Designing a minibinder against a CheW-like domain

How does a small helical protein get a grip on a surface built mostly from strands and loops? Our target, a CheW-like domain-containing protein from Nitrosomonadales, offers a site where phenylalanine and leucine side chains lie among asparagines and exposed backbone groups. Covering the oily parts is generally favorable, but any polar group that loses its water needs a new partner. Every structure here is computed, and every change in binding is a model's judgment of the interface, not a measurement.

Here is the target: MTIGLPRRYGAPLAAAQEWIGFEVANIKFLVPHAQVNEISEMPPVFRLPNTGRWLFGLVNLHGNLVPVFDLASLIGGACNTKSKTMLLVLGRGDAIAAIVVNGIPNRKRFGASNRTSLPAFPESIRDYISNAYAEEEQVWLELDHVRFFEMMAHRISG

And here is the starting binder, 91 residues long: MSKEERIEKVTHKIMVAIIPLGKALSSKKGNSEAIDYIAPVLAYDLPQSVKEVEEFFAKLEKLVTPEAKEVVKKYKKEILAIAEELEKVKN

Folding the sequences together gives this model.
């Protein structure tokens, strides 16, 4: 990504990408900043009977019926109760969906110089992790949220 | 598969079909009241017969914008077919 913003200093520099960083079950994730629709406190949730824990429920966000997924249930780690639960809403239109996250997501700016090798992480999420970035001895995993949501939609159907 | 398991599977199909109806209505402006109706129905009062599906759609049709009526008609046809299947499994 580069800029919709008009800032020029002669020759362009290689642009770092803007991300939103968030935590689920003590794992740090990234999604592209442009993909974030909304970050909010948990609204009322309509749980669907006879569905797995990975489906947190449905919410009505401003007249939009939005599925909410519990990524922590797939990770299988210890429940982290020290951080406030927040709703991270991604995508738009028919692709809109949300993830339950721990703590308030924040902005991260990473470029090629931050890229690092993939660390060990839970096998259950292997298909959704594309890259890793490092900052101050912390590692952030790039979440392929489109693929994640597509797989979750298949689970609902079947 | 037991009769009870078959009933559960077909009942799940009704839920699965109503979810994309709700998402399609969400993409059209002015259908917030319809979404306020659909969400608790999915959670607490899922229709499980032809009669109940007809009642669900009768109420939904009053809540949607005129522009959404073709979408509702499309999903009504699909969901009624699933409800007919469910009644056959129960009998």
């Amino acid at each position: 990504m580069t800029i919709g913003l008009p800032r020029r200093y002669g020759a362009p520099l290689a642009a770092a990408q803007e991300w939103i960083g968030f935590e689920v079950a003590n794992i740090k994730f990234l999604v592209p900043h442009a993909q974030v629709n909304e970050i909010s406190e948990m609204p009322p949730v309509f749980r669907l009977p006879n569905t797995g824990r990975w489906l947190f429920g449905l919410v009505n966000l401003h007249g939009n019926l939005v599925p909410v997924f519990d990524l922590a249930s797939l990770i299988g780690g210890a429940c982290n109760t020290k951080s406030k639960t927040m709703l991270l809403v991604l995508g738009r239109g028919d692709a809109i969906a949300a993830i339950v996250v721990n703590g308030i997501p924040n902005r991260k700016r990473f470029g090629a110089s931050n890229r690092t090798s993939l660390p060990a992480f839970p096998e259950s999420i292997r298909d959704y992790i594309s890259n890793a970035y490092a900052e101050e001895e912390q590692v952030w995993l790039e979440l392929d949220h489109v693929r994640f949501f597509e797989m979750m939609a298949h689970r609902i159907s079947g | 598969m037991s009769k009870e398991e078959r009933i559960e599977k077909v009942t799940h199909k009704i839920m699965v079909a109503i979810i994309p109806l709700g998402k399609a209505l969400s993409s059209k402006k002015g259908n917030s009241e319809a979404i306020d109706y659909i969400a608790p129905v999915l959670a607490y009062d899922l229709p499980q017969s032809v009669k109940e599906v007809e009642e669900f759609f009768a109420k939904l049709e009053k809540l949607v914008t005129p522009e959404a009526k073709e979408v509702v008609k499309k999903y009504k046809k699909e969901i009624l077919a699933i409800a007919e299947e469910l009644e056959k499994v129960k009998n």

Two binder helices meet the site. On helix 1, His12 and Val16 engage target Ile156, Met15 rests against target Leu48 and Thr51, and Lys23 and Ser26 hydrogen-bond to the target backbone at Asp94 and Leu65, respectively. On helix 2, Ile35 and Asp36 meet target Asn60, while Ala39, Pro40, Ala43 and Tyr44 gather around target Phe46. Each variant is made from, and compared with, the best design so far, which we call the parent.

1. For predicted binding, V16M, I35L and L42F together are very harmful. In the parent, Val16 sits against target Ile156 and Ser157, Ile35 against target Asn60, Gly63 and Leu65, and Leu42 grazes a leucine-rich patch of the target. The variant cannot be placed reliably, so we have no new contacts to read. All three substitutions stay hydrophobic, which suggests a problem of size or shape.

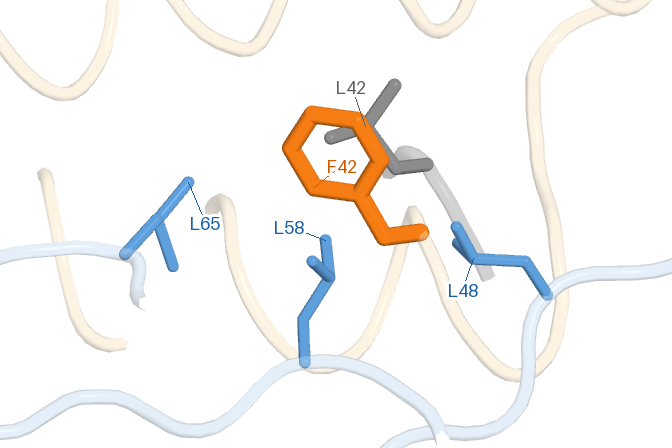
L42F near target Leu48, Leu58 and Leu65, with the old side chain in gray, the new one in orange and target residues in blue. Dashes in these pictures mark polar contacts in a single prediction; the description keeps to bonds found in a majority of the models.

2. Now we look at E8K, I19F and L42R. The predicted call is sharply reduced binding. The original residues make only glancing contacts, Glu8 with target Asn50, and Ile19 and Leu42 with target Leu48, Leu58 and Leu65. Putting arginine's charge among those leucines could be costly, but with no trustworthy model of this complex, the added ring and the charge reversal remain suspects too.

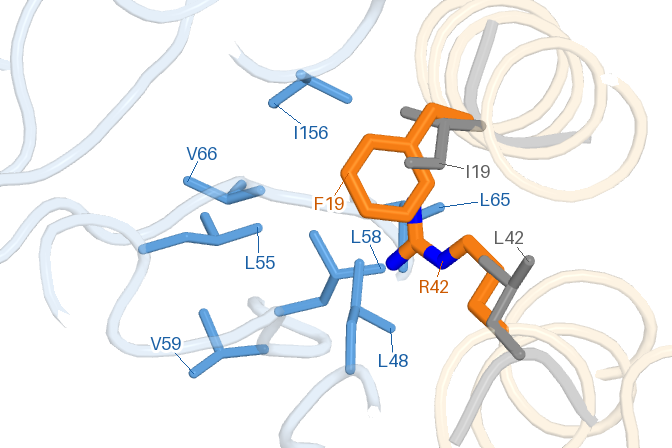
L42R and I19F, overlaid on the parent's pose, near target Leu48, Leu58, Leu65 and Ile156.

3. Carrying V16L, I35L and P40V, the binder is predicted to be badly impaired. The parent uses these positions to touch target Ile156, Leu65 and Phe46, respectively, whereas the variant's position on the target is uncertain. I35L has now appeared in two large losses. Moving the side chain's branch point may spoil the fit, although the accompanying substitutions could equally be responsible.

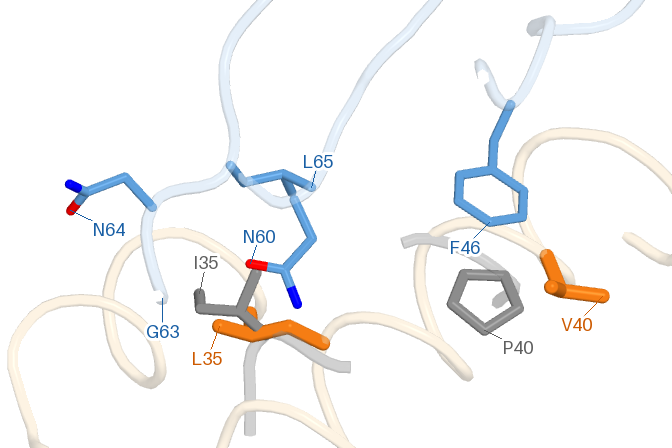
I35L and P40V with target Phe46, Asn60, Gly63 and Leu65.

4. Here we examine S26N, I35V and A43W, and modelled binding is greatly diminished. The parent's Ser26 lies against target Asn64 while bonding to the neighboring backbone, Ile35 covers target Leu65, and Ala43 meets target Phe46. No dependable arrangement emerges for the variant. Tryptophan may be too large for an alanine's place, though lengthening the serine or shortening the isoleucine could also hurt.

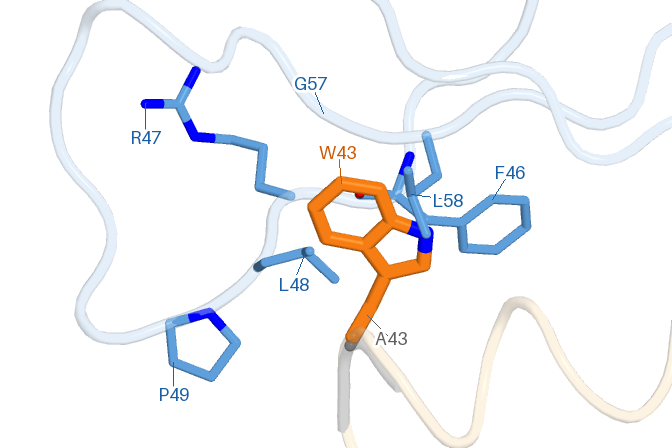
A43W, overlaid on the parent's pose, near target Phe46, Arg47, Leu48 and Pro49.

5. Under K90R, predicted affinity holds steady. This position is on binder helix 4, where neither lysine nor arginine keeps any lasting contact with the target. Exchanging one positive side chain for another away from the interface would be expected to matter little. The starting design remains the parent.

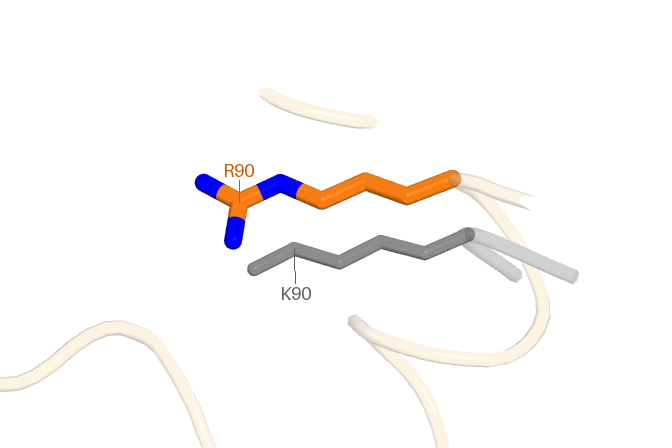
K90R, with no target residue near enough to be drawn.

6. For predicted binding, P40G is highly beneficial. Proline presses against target Phe46 and glycine only brushes it, so the local contact does not explain the gain. Earlier in helix 2, however, binder Ser32 acquires backbone and side-chain hydrogen bonds to target Asn60. Proline lacks the amide hydrogen that a regular helix uses, and removing it may let the helix settle differently. We carry P40G forward in the new parent.

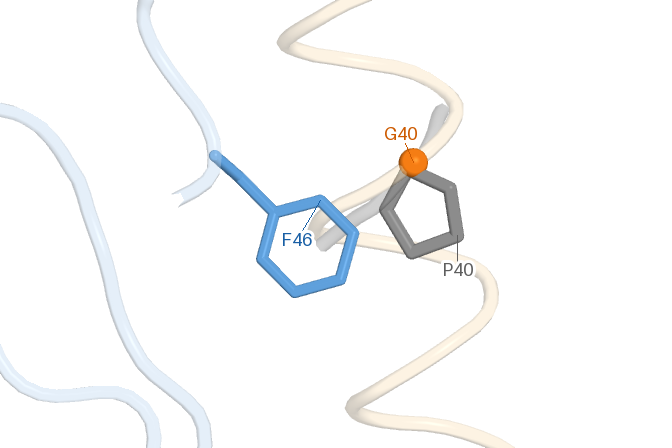
P40G beside target Phe46.

7. Next come P20R, A39L and K69L, and the prediction is enhanced binding. Where Ala39 reaches only target Phe46, leucine also reaches target Leu58, Val59, Asn60 and Leu65. Binder Ile19 now settles against target Leu58 as well. Positions 20 and 69 have no persistent target contact before or after. Filling hydrophobic space at 39 is the natural reading, but that substitution is not isolated, and losing a proline from helix 1 may contribute. All three pass into the new parent.

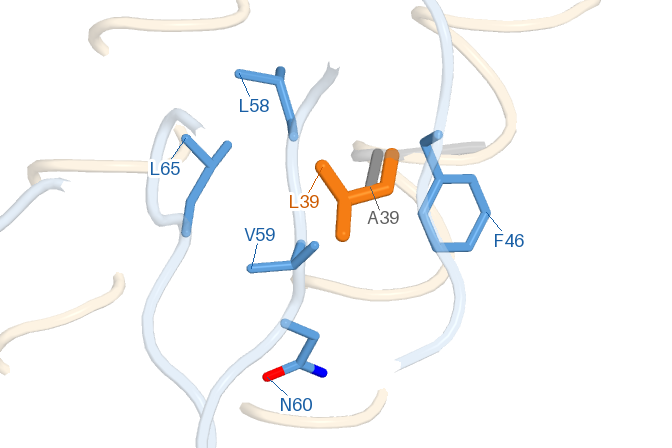
A39L among target Phe46, Leu58, Val59, Asn60 and Leu65.

8. Carrying L39I, the binder is essentially unchanged in computed binding. Isoleucine touches the same target residues as leucine, although binder Ile19 loses its packing against target Leu58, and binder Ala43 against target Phe46. This spot seems to accept either branching pattern at this size. The parent keeps Leu39.

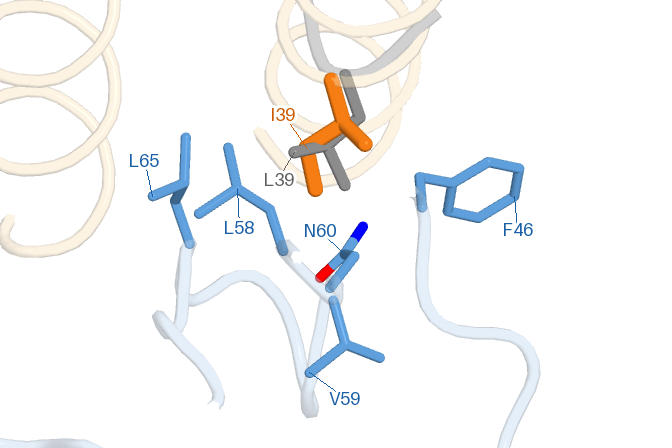
L39I among target Phe46, Leu58, Val59, Asn60 and Leu65.

9. Here the substitution is G40E, and predicted binding is about the same. Glutamate restores the packing on target Phe46 that glycine largely gives up, with no evident benefit. Since two such different residues perform alike, the gain in variant 6 probably comes from removing proline more than from anything special about glycine. Gly40 stays.

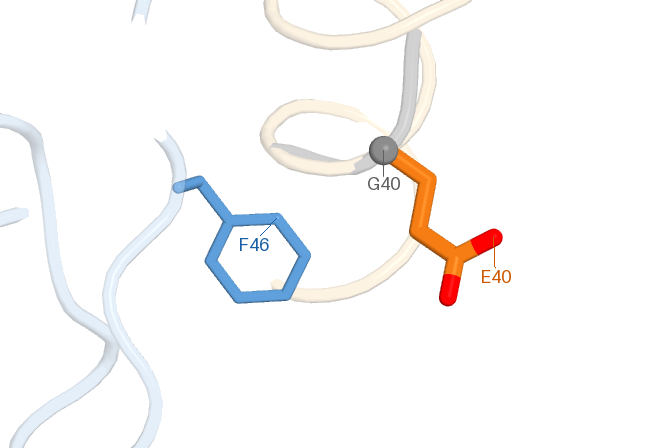
G40E beside target Phe46.

10. Under S32G, expected affinity stays level. Removing the serine hydroxyl takes away the side-chain hydrogen bond to target Asn60, while the bond from the binder's backbone survives. The hydroxyl therefore looks dispensable, perhaps because water is nearly as good a partner for the asparagine. The parent retains Ser32.

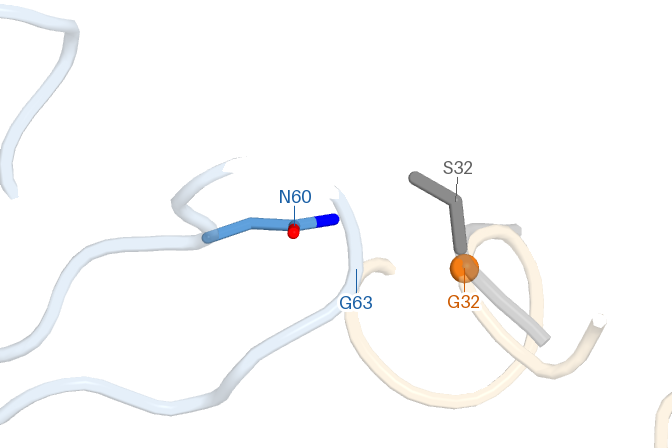
S32G with target Asn60 and Gly63.

11. For modelled binding, the combination of I35K, L39F and L42Y is severely damaging. In the parent, these positions form an aliphatic stripe along helix 2, facing target Leu65 and its surroundings. The variant finds no convincing placement. A charge at 35 and larger rings at 39 and 42 could each disrupt that face, and we cannot separate their effects.

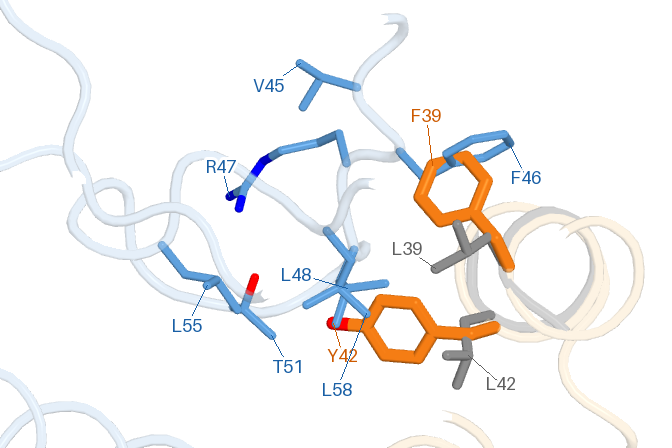
L39F and L42Y, overlaid on the parent's pose, near target Phe46, Leu48, Thr51 and Leu58.

12. We turn to I35N, L39I and A43Q. The predicted call is much weaker binding. Asn35 still touches target Leu65, but trades packing on target Asn60 for a hydrogen bond to the backbone of target Gly63. Gln43 stays against target Phe46 and adds a bond to the backbone of target Arg47. Ile39 keeps leucine's contacts and is tolerated alone, so suspicion falls on the two amides. Their new hydrogen bonds may not repay the cost of taking polar groups out of water.

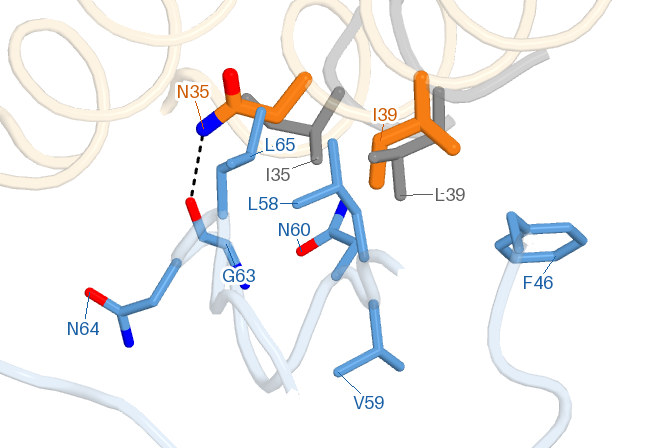
L39I and I35N with target Phe46, Leu58, Asn60, Gly63 and Leu65.

13. Carrying S32N, D36N and Y44N, the binder is predicted to match the parent. Asn32 and Asn36 both hydrogen-bond to target Asn60, although the backbone bond from position 32 disappears. Position 44 loses its faint contact with target Phe46. Apparently a neutral amide can stand in for aspartate at 36, and the tyrosine ring adds little. None of these is carried forward.

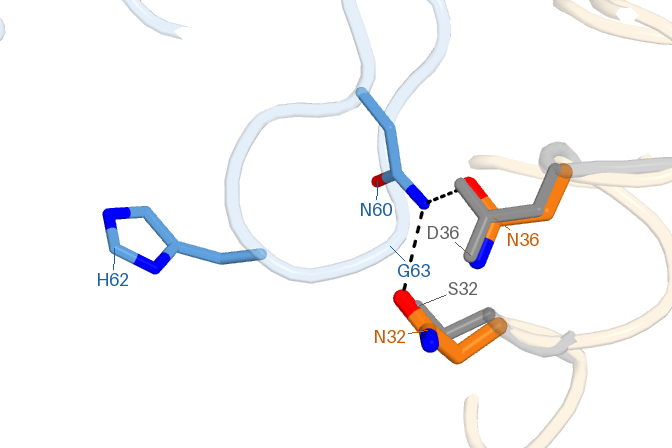
S32N and D36N with target Asn60, His62 and Gly63.

14. Here we consider K23L, D36N and L42N, and computed binding is greatly reduced. Leu23 packs against target Leu65, which lysine only skims in the current parent, and Asn36 keeps the bond to target Asn60. Asn42 loses leucine's light contacts with target Leu58 and Leu65. D36N is tolerated in variant 13, which points toward the other two. Leu42 may help seal the hydrophobic patch, or Lys23 may offer a useful charge near target Asp94.

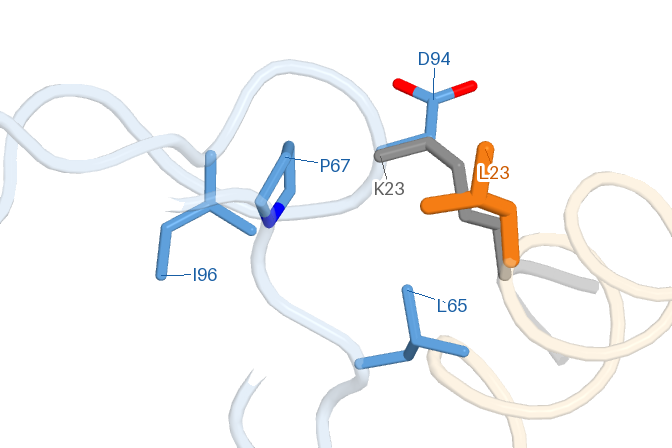
K23L with target Leu65, Pro67, Asp94 and Ile96.

15. Under G22Y, predicted affinity goes down steeply. Gly22, on helix 1, lies just within reach of target Leu65, and with tyrosine there the complex can no longer be modelled with confidence. This time a single substitution is responsible. The likely reason is that the helix passes too close to the target to leave room for a ring.

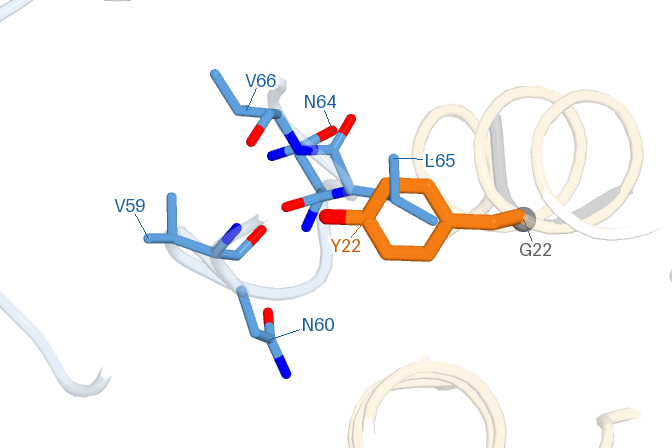
G22Y, overlaid on the parent's pose, near target Val59, Asn60, Asn64 and Leu65.

16. For predicted binding, S32H, I35L and A43I are strongly detrimental. In the parent, Ser32 bonds to target Asn60, Ile35 lies on target Asn60 and Leu65, and Ala43 touches target Phe46; the variant's contacts are too uncertain to interpret. Position 32 has accepted glycine and asparagine, so reshaping 35 or crowding 43 seems the likelier cause, though histidine is not cleared.

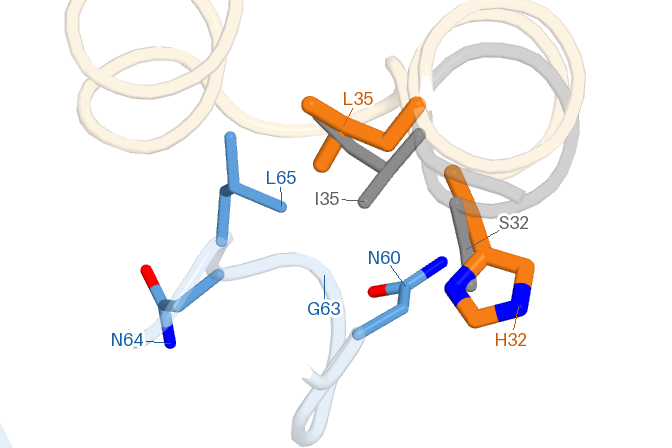
I35L and S32H with target Asn60, Gly63, Asn64 and Leu65.

The best design overall is variant 7, which carries P20R, A39L, P40G and K69L. Its interface is modelled with confidence, and its predicted binding is far better than that of the starting design.

Here is its sequence: MSKEERIEKVTHKIMVAIIRLGKALSSKKGNSEAIDYILGVLAYDLPQSVKEVEEFFAKLEKLVTPEALEVVKKYKKEILAIAEELEKVKN

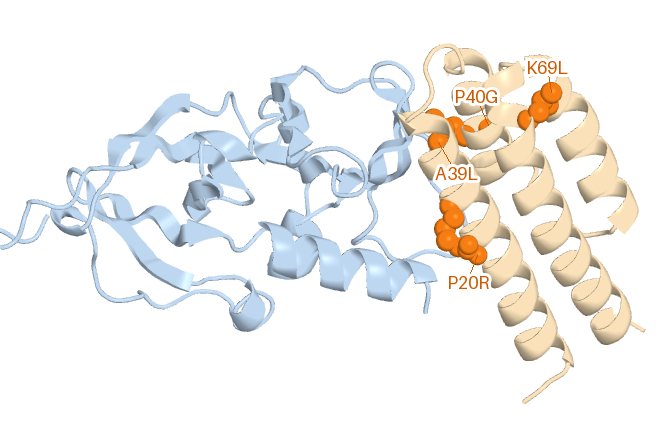
The final complex, with the target in pale blue, the binder in pale orange and side chains that differ from the start as orange spheres.

So what does this target want? The predictions favor medium-sized aliphatic side chains over target Phe46, Leu58 and Leu65: isoleucine at binder position 35 and leucine or isoleucine at 39, supported by Ile19, Leu42 and a small Ala43. Every variant that alters Ile35, Leu42 or Ala43 fares much worse, although none changes them alone. On helix 1, the favored design keeps His12 and Ser26 bonded to the target backbone, with Met15 against target Thr51 and Val16 against target Ile156.

Beside target Asn60, the favored design places hydrogen-bonding partners at binder positions 32 and 36, with some freedom in their identity. Position 40 does better with glycine or glutamate than with proline, and position 22 appears to need very little bulk. Finally, the predictions argue against bringing large rings, charges or amides into the aliphatic face, even where a new hydrogen bond is on offer.